Substitutions in a minibinder against CcmA

The target was CcmA from Rhodobacterales, the ATP-binding protein of a heme ABC exporter. Its site combined largely hydrophobic strands with neighbouring loops and helices, offering both backbone for hydrogen bonding and nonpolar surface for side chains to cover.

Target sequence: MDMRVTDLCVARGGLPLLDGVSFALAPGQALILRGPNGSGKTTLLRCLAGLQPARAGQMSFDSESVAYGAHADGLKAQMTVRENLTFWAAVHGLSDIDPALAAFDLVALEQRLAGMLSAGQKRRLGLARLMVTGRPIWLLDEPTVSLDAASVALFAGAV

Starting binder, 64 residues: MSKVRKLEIPGFTEVLLVDPKDKEAFKEVLGDDAIAENIAEYFANFDFSKRVPIYAMPKKKSSQ

Predicted starting complex, target first:
């Protein structure tokens, strides 16, 4: 078990949202968390990503293992697809983005401004952004999915 | 048959563990809307076994 969360307690603004969250992911597994807006999905993901402290509990990994794809606000509409990916790779000390362009079918779009992409193309760019970080744990918070939308956590791990 | 496992986590209506390479299981879990279908399609075709070594391998080298 390479990614383990044990008895994690999270709050938002002092309001307890989740208590006693425990799970484990092995490489190549996806965990889908469903619940209504306000159930604590986003707060949990932010805690796992190290963007806010958990109130209690343990995580077997640190925040440097986590790439967080929160909504569309990580994409720079005024930059091209290639520029977005190069920026996010560089934030993590990396420069090789071509595998992500290929993996998410973005090669033909690489010079397109991110703001001009369709919703599906923006989704692909958001996933490619997680890949270029080189991090093994991907957290997806997809609020544009229907009501009761899922949040997806993937643990890809090193091969 | 489906490789979907259910977990119990308080506060969530449903928690599922699934292999994203199993396209049918992953689509079934994510649902029918266009966004869920995009995710299932791209993860089903994504080769998790060919990932390059990650230079920021933060496992045991991170200092708090």
């Amino acid at each position: 078990m390479d990614m383990r969360v044990t008895d994690l307690c999270v709050a938002r603004g002092g309001l307890p949202l989740l208590d006693g969250v425990s799970f484990a992911l092995a490489p190549g597994q996806a965990l889908i968390l469903r619940g209504p807006n306000g159930s604590g999905k986003t707060t949990l993901l932010r805690c796992l990503a190290g963007l806010q402290p958990a109130r209690a509990g343990q995580m077997s990994f640190d925040s440097e293992s986590v790439a967080y794809g929160a909504h569309a606000d990580g994409l720079k509409a005024q930059m091209t697809v290639r520029e977005n990916l190069t920026f996010w790779a560089a934030v993590h000390g990396l420069s090789d983005i071509d595998p992500a362009l290929a993996a998410f079918d973005l090669v033909a779009l690489e010079q397109r401004l991110a703001g001009m992409l369709s919703a599906g193309q923006k989704r692909r760019l958001g996933l490619a952004r997680l890949m270029v970080t080189g991090r093994p744990i991907w957290l997806l918070d997809e609020p544009t999915v229907s009501l009761d939308a899922a949040s997806v956590a993937l643990f890809a791990g090193a091969v | 048959m489906s490789k979907v496992r259910k977990l119990e986590i308080p506060g969530f209506t449903e928690v599922l563990l699934v292999d994203p390479k199993d396209k049918e299981a992953f689509k079934e879990v994510l649902g029918d809307d266009a966004i869920a279908e995009n995710i299932a399609e791209y993860f089903a075709n994504f080769d998790f076994s060919k990932r390059v070594p990650i230079y920021a391998m933060p496992k045991k080298k991170s200092s708090q």

In the starting design, the binder's first strand, T13 to V18, paired with the target strand running from A30 to R34. Binder I9 and F12 lay against hydrophobic residues nearby, while binder Y42, F43 and F46 covered a patch that included target F104, L127, M131 and W138. All structures and changes in binding described here were computed, and none was measured. Each round began from the best design so far, and its substitutions were carried forward only where stated.

Round 1. E14Q, Y42F and F48R together came out behind the starting design in the prediction. Binder E14 had formed a salt bridge with target R34, Y42 had rested against target F104 and R124, and the loop residue F48 had no consistent partner. The variant could not be placed reliably on the target, so its contacts were unknown. Removing the charge opposite target R34 was a plausible cost, but it could not be separated from the other changes.

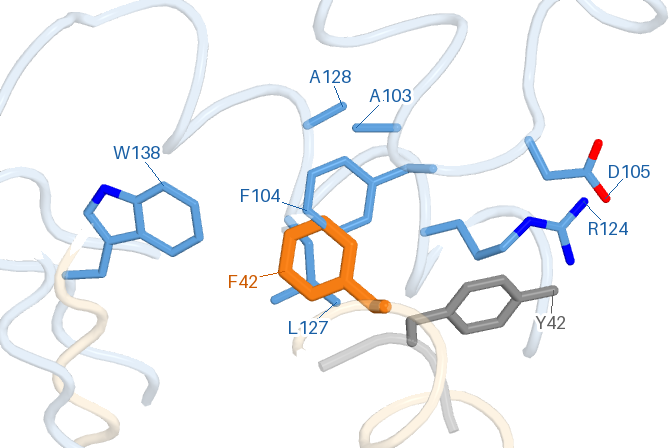
Y42F, with the variant overlaid on the earlier pose, showing the old side chain in gray, the new one in orange and target residues, including F104, R124 and L127, in blue. Only one of the repeated predictions is pictured each time, with dashes for its possible hydrogen bonds; only those that persist from model to model count as bonds in the text.

Round 2. With V15M and F48I, predicted binding was reduced. Binder V15, in the first strand, had sat against target L31 and L33, whereas F48 had made no lasting contact. Again no dependable placement emerged. A short, branched valine may have suited the paired strand better than a long methionine, although an effect of F48I on the binder's own fold was also possible.

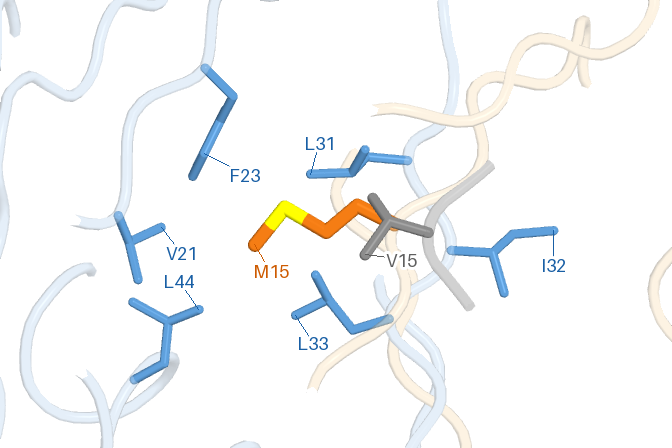
V15M beside target V21, F23, L31 and L33.

Round 3. Y55M alone made the modelled interaction much stronger. The tyrosine, in the binder's second strand, had not engaged the target steadily. The methionine lay against target I32, L140 and P143, and its backbone hydrogen-bonded with target L31 and L33. Binder I39 also reached target P143, and V52 reached target P27. The slimmer, flexible side chain probably fitted where the ring could not, letting the second strand settle into the target's sheet. Y55M was carried forward.

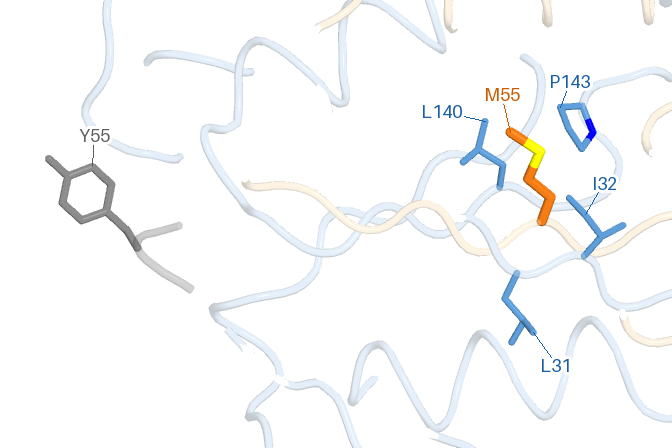
Y55M among target L31, I32, L140 and P143, with the old binder overlaid on the new pose.

Round 4. I54V and P58R left predicted binding essentially unchanged. In the second strand, valine kept the backbone pairing with target W138 and L140 and still touched target M3, L31 and L139, but no longer reached target F23 and L25. Arginine added a salt bridge to target E142, which the proline had already contacted. A small loss and a small gain may have cancelled, or neither may have mattered much.

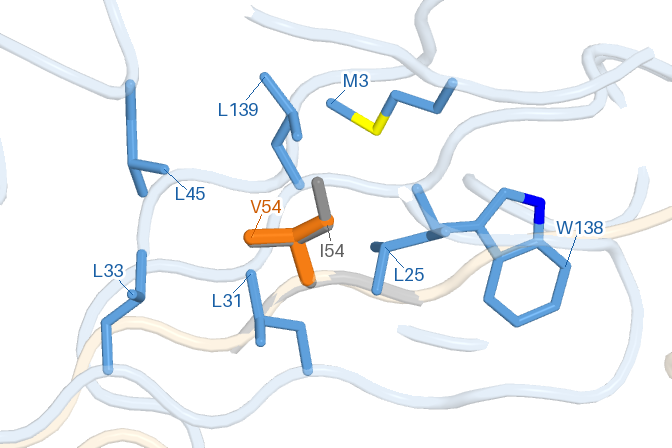
I54V with target M3, L25, L31 and L139.

Round 5. The variant with T13V and E14L came out far behind in the prediction. Both original residues had hydrogen-bonded to the backbone of target R34, and E14 had also paired with its charge. The variant's position on the target was uncertain. Valine lacks threonine's hydroxyl and leucine lacks glutamate's carboxylate, so the result suggested that this end of the first strand needed polar side chains.

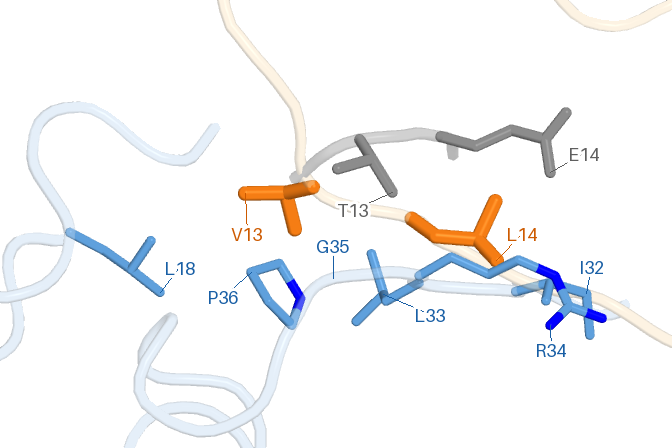
T13V and E14L near target L33, R34 and G35, with the variant overlaid on the earlier pose.

Round 6. F26I, I39A and I54T greatly reduced predicted binding. Binder F26 had only grazed target A30 and I32, but I39 had leaned on target R123, P143 and T144, and I54 had nestled among target M3, F23, L25, L31 and L139. The binder shifted, and none of the new residues held a contact. Shortening I39 and putting a hydroxyl in the oily surroundings of I54 were both likely costs, though neither was tested alone.

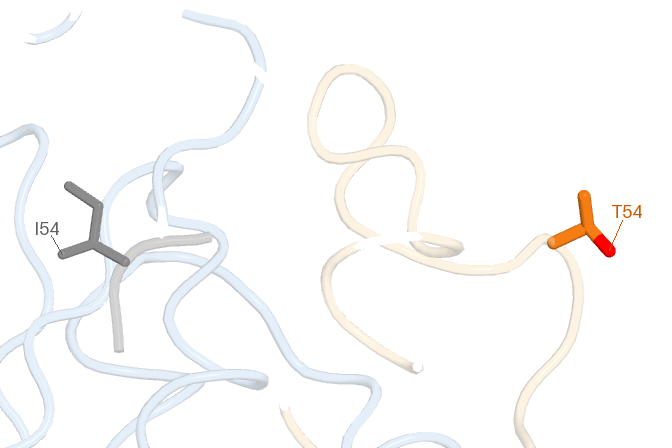
I54T, with the old binder overlaid on the new pose and no target residue near enough to be drawn.

Round 7. After F48Y, M57T and K59Y, the modelled interaction got much weaker. Binder Y48 lost the contact that phenylalanine by then made with target W138. T57 kept its backbone bond to target L33, but gave up the bond to target G35 and methionine's contacts with target I32, R34, P143 and T144. Y59 also lost its backbone bond to target G35. The end of the second strand seemed to have frayed, but no single substitution could be blamed.

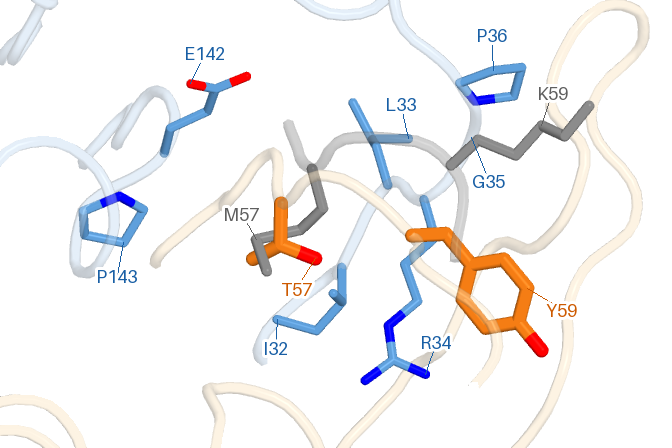
M57T and K59Y beside target L33, R34, G35 and P36.

Round 8. Predicted binding was reduced by D19H, L30F and F43L. Binder position 19 only brushed target G28 with either side chain. F30 touched target T144 but lacked the backbone hydrogen bond from L30 to target R34. In the second helix, F43 had covered target L127 and W138, whereas leucine just skimmed the former. Either the lost bond or the thinner hydrophobic cover could have accounted for the result.

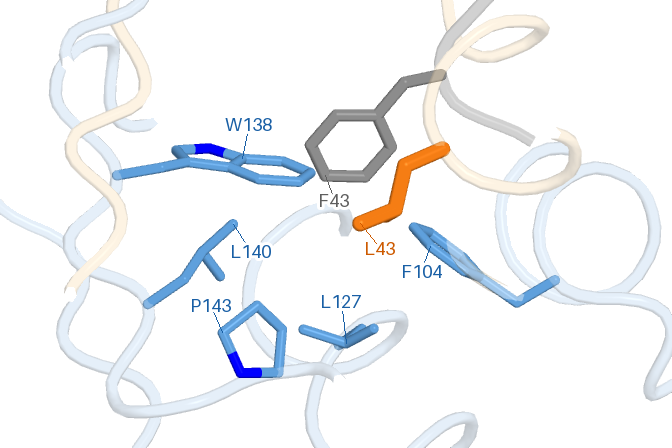
F43L with target F104, L127, W138 and L140.

Round 9. F12Y with M57Y fell far behind in the prediction. Binder F12 had been tucked among target L18, L33, R34, K41 and L44, while tyrosine kept only a glancing contact with target R34. Neighbouring T13 lost its hydrogen bonds to that arginine. Y57 exchanged methionine's side-chain contacts for target E142 and lost the bond to target G35. The added hydroxyl at position 12 may have fitted poorly in a mostly nonpolar pocket, though its effect was not isolated.

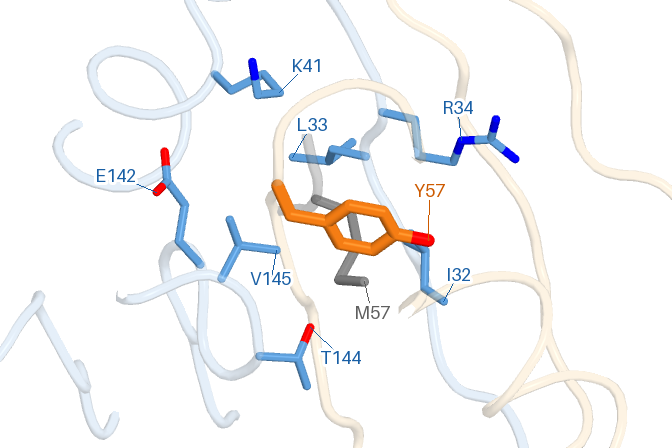
M57Y near target I32, R34, K41 and E142.

Round 10. Predicted binding was improved by L17Q, V29A and Y42Q. Binder Q17 stayed against target L25 and traded target L31 for Q29. A29 kept its backbone bond to target R34 but left target I32, which binder F26 and L30 now touched. Q42 lost tyrosine's hydrogen bond to target R124 and its contacts with target F104 and D105, while binder F46 reached target F104. Smaller side chains may have let their neighbours settle closer, but the contacts did not clearly explain the gain. All three substitutions were kept.

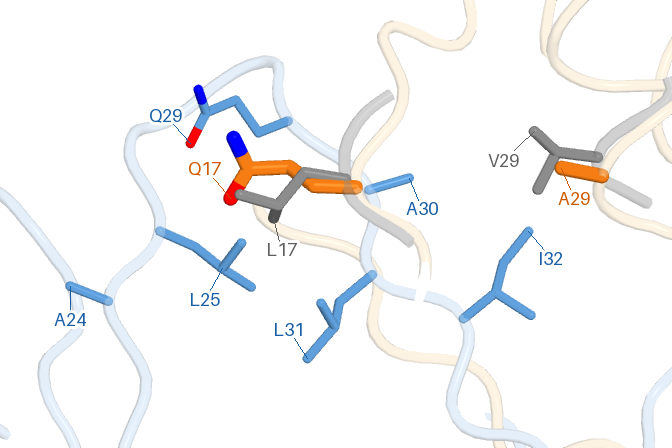
L17Q and V29A with target L25, Q29, L31 and I32.

Round 11. T13D, R51T and V52K weakened the modelled interaction. Binder D13 kept the backbone pairing with target R34 but lost threonine's additional hydrogen bond there, and T51 no longer touched target P136. K52 preserved the strand pairing and reached further than valine, to target M1, D2, M3 and I137 among others. That wider reach did not rescue the variant, perhaps because it brought a charge to a largely hydrophobic spot.

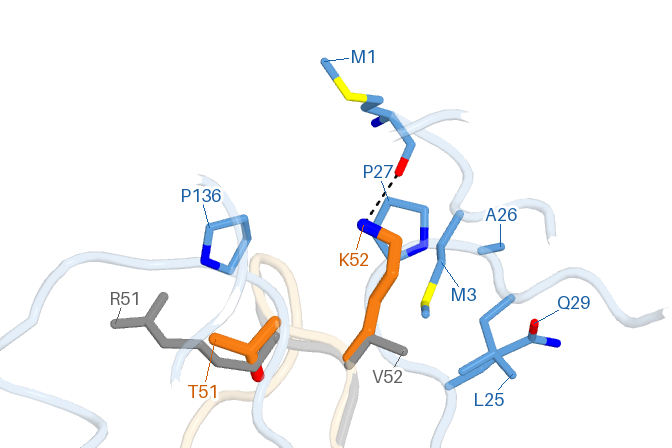
V52K and R51T beside target M1, M3, L25, P27 and P136.

Round 12. T13D and V52K, with R51 left in place, also came out behind in the prediction. Binder D13 again lacked threonine's extra bond to target R34. This time the binder shifted, and K52 held neither valine's contacts with target L25 and P27 nor its pairing with target P136 and W138. R51T was therefore not needed for a loss, and at least one of the new charged residues appeared unsuitable.

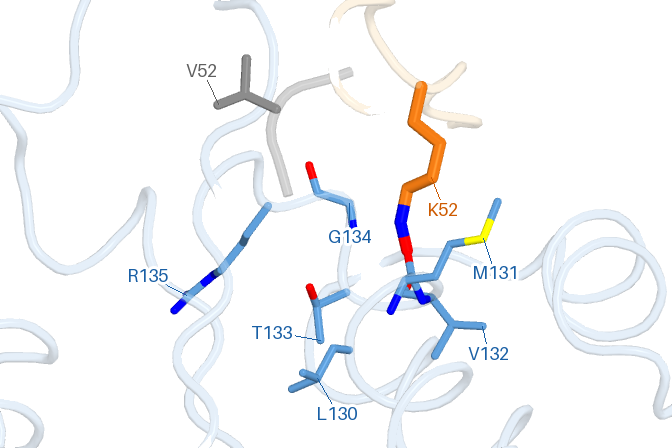
V52K near target M131, V132 and R135, with the old binder overlaid on the new pose.

Round 13. With F46M and P53L, the modelled interaction got stronger. Binder M46 stayed on target F104, M131 and W138, giving up target A103. L53 retained proline's contacts with target A30 and L31, added a backbone bond to target Q29, and reached target W138 and L140. Proline has no backbone NH to donate, so leucine plausibly completed the strand pairing while covering more nonpolar surface. Its share could not be separated from that of F46M, and both entered the best design so far.

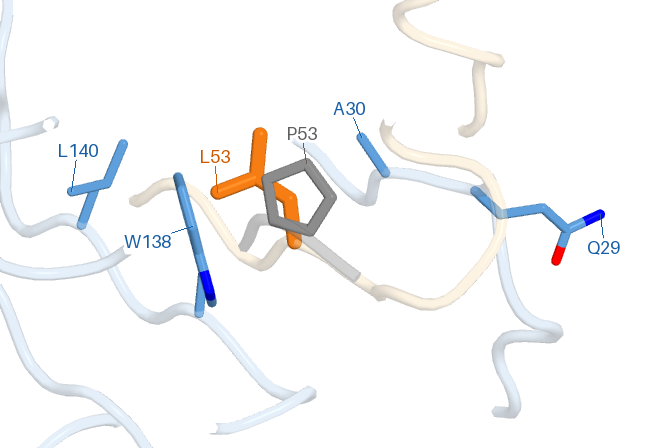
P53L with target Q29, A30, W138 and L140.

Round 14. P20G on its own reduced predicted binding. The proline, in the loop after the binder's first strand, had rested on target Q29 and A30. Glycine lost those contacts and made a backbone hydrogen bond with target G28 instead. The new bond apparently did not repay the missing ring, which probably both supplied contact surface and stiffened the loop.

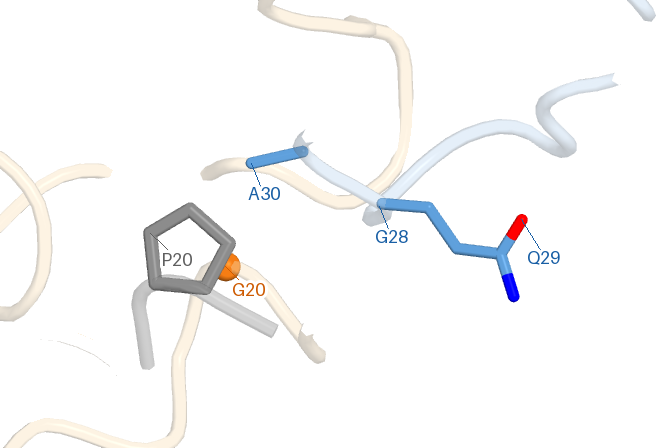
P20G beside target G28, Q29 and A30.

Round 15. V18S and P20K put the variant far behind in the prediction. Binder S18 kept the backbone bond to target A30. K20, like glycine before it, bonded to target G28 and lost proline's contacts with target Q29 and A30. This again pointed to a role for the proline. The contacts did not explain the larger drop, although serine's lower preference for strands may have contributed.

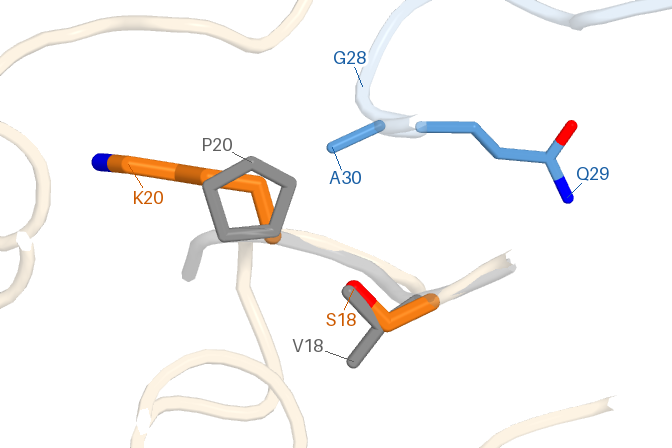
P20K and V18S with target G28, Q29 and A30.

Round 16. M57D made no appreciable difference to predicted binding. Aspartate gave up methionine's contacts with target I32, R34 and T144 and the backbone bond to target G35, while staying paired with target L33. It formed a salt bridge with target K41 but also sat near the like charge of target E142. These effects may have balanced. Methionine was evidently dispensable here, which cautioned against blaming its removal alone for rounds 7 and 9.

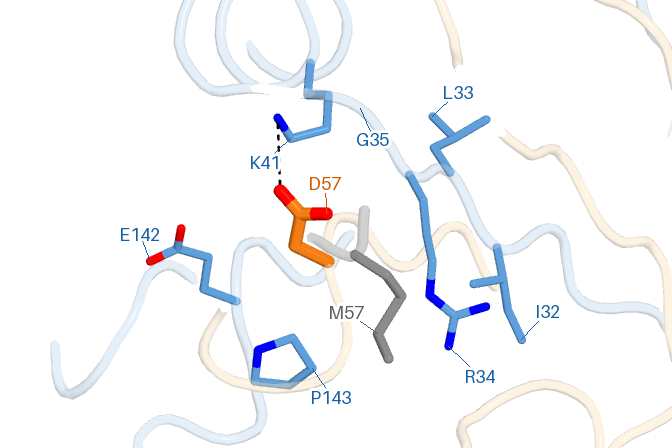
M57D among target L33, G35, K41 and E142.

Round 17. The modelled interaction got weaker with I9T and Q17R. Binder I9 had lain against target V21 and F23, and the smaller, more polar threonine found no regular partner. R17 kept glutamine's contact with target L25 and added target Q29. Uncovering the hydrophobic patch under position 9 seemed the likelier cause, though the two substitutions were only tried together.

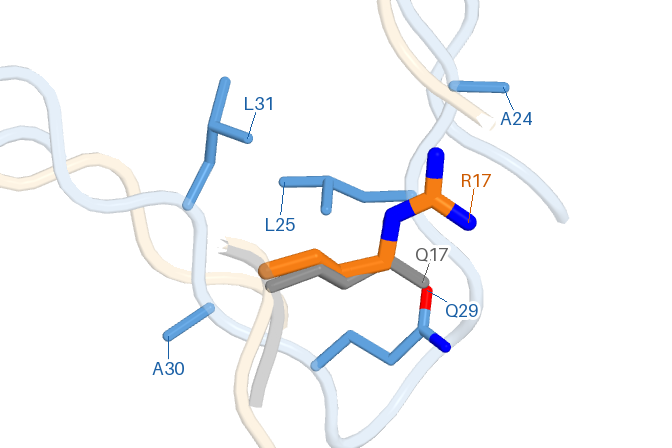
Q17R near target A24, L25 and Q29.

Round 18. F12W, F43M and M57I sharply reduced predicted binding. Binder W12 occupied much the same pocket as phenylalanine but lost touch with target R34, and T13 lost its hydrogen bonds to that residue, as in round 9. M43 no longer reached target L140, and I57 no longer reached target T144. The recurring loss at T13 suggested that a larger ring at position 12 disturbed the adjacent strand, although position 57 had changed in both rounds too.

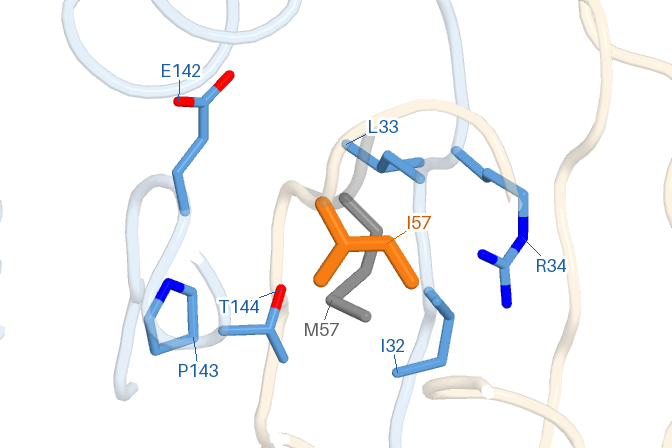
M57I with target I32, L33, R34 and T144.

Round 19. D19A came out about level with the best design so far in the prediction. Aspartate and alanine alike made only faint contact with target G28 and Q29, and binder Q17 gained a hydrogen bond to target Q29. The side chain at this loop position appeared to contribute little, and the substitution was not adopted.

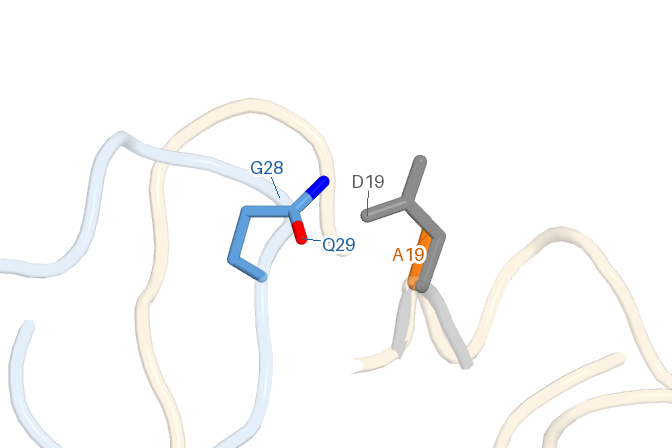
D19A beside target G28 and Q29.

The best design overall was the one from round 13, carrying L17Q, V29A, Y42Q, F46M, P53L and Y55M. It came out far ahead of the starting design in the prediction, and its interface was modelled with confidence.

Final sequence: MSKVRKLEIPGFTEVLQVDPKDKEAFKEALGDDAIAENIAEQFANMDFSKRVLIMAMPKKKSSQ

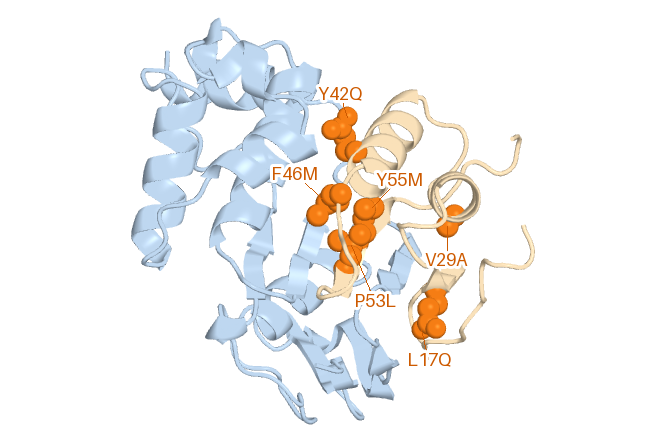
The whole final complex, with the target in pale blue, the binder in pale orange and the side chains that differ from the start as orange spheres.

Against this target, the predictions favored a binder that paired two strands with the target's own. Binder residues 13 to 18 ran along target A30 to R34, and residues 51 to 59 lay between target G28 to G35 and P136 to E142. The clearest preference was for flexible, nonpolar methionine over tyrosine at binder position 55. Combined substitutions also pointed to aliphatic residues at 52 to 54, with a free backbone NH at 53. Around the first strand, the favored binder residues were a hydrophobic I9, a phenylalanine at 12, hydrogen-bonding T13 and acidic E14 beside target R34, and proline at 20. Of these, only the proline was tested alone. On the binder's second helix and the loop after it, I39, F43, M46 and F48 supplied nonpolar cover for the surface around target L127, W138 and P143.

The predictions tolerated alanine at binder position 19, aspartate at 57 near target K41, and valine at 54 together with arginine at 58. They disfavored replacing P20, and they disfavored variants that enlarged the ring at 12, made 13 and 14 nonpolar, put charges at 13 and 52, placed threonine at 9 or 54, shortened I39, or replaced F43 or F48. Most of those warnings came from grouped substitutions, so they applied more firmly to the combinations than to any one residue.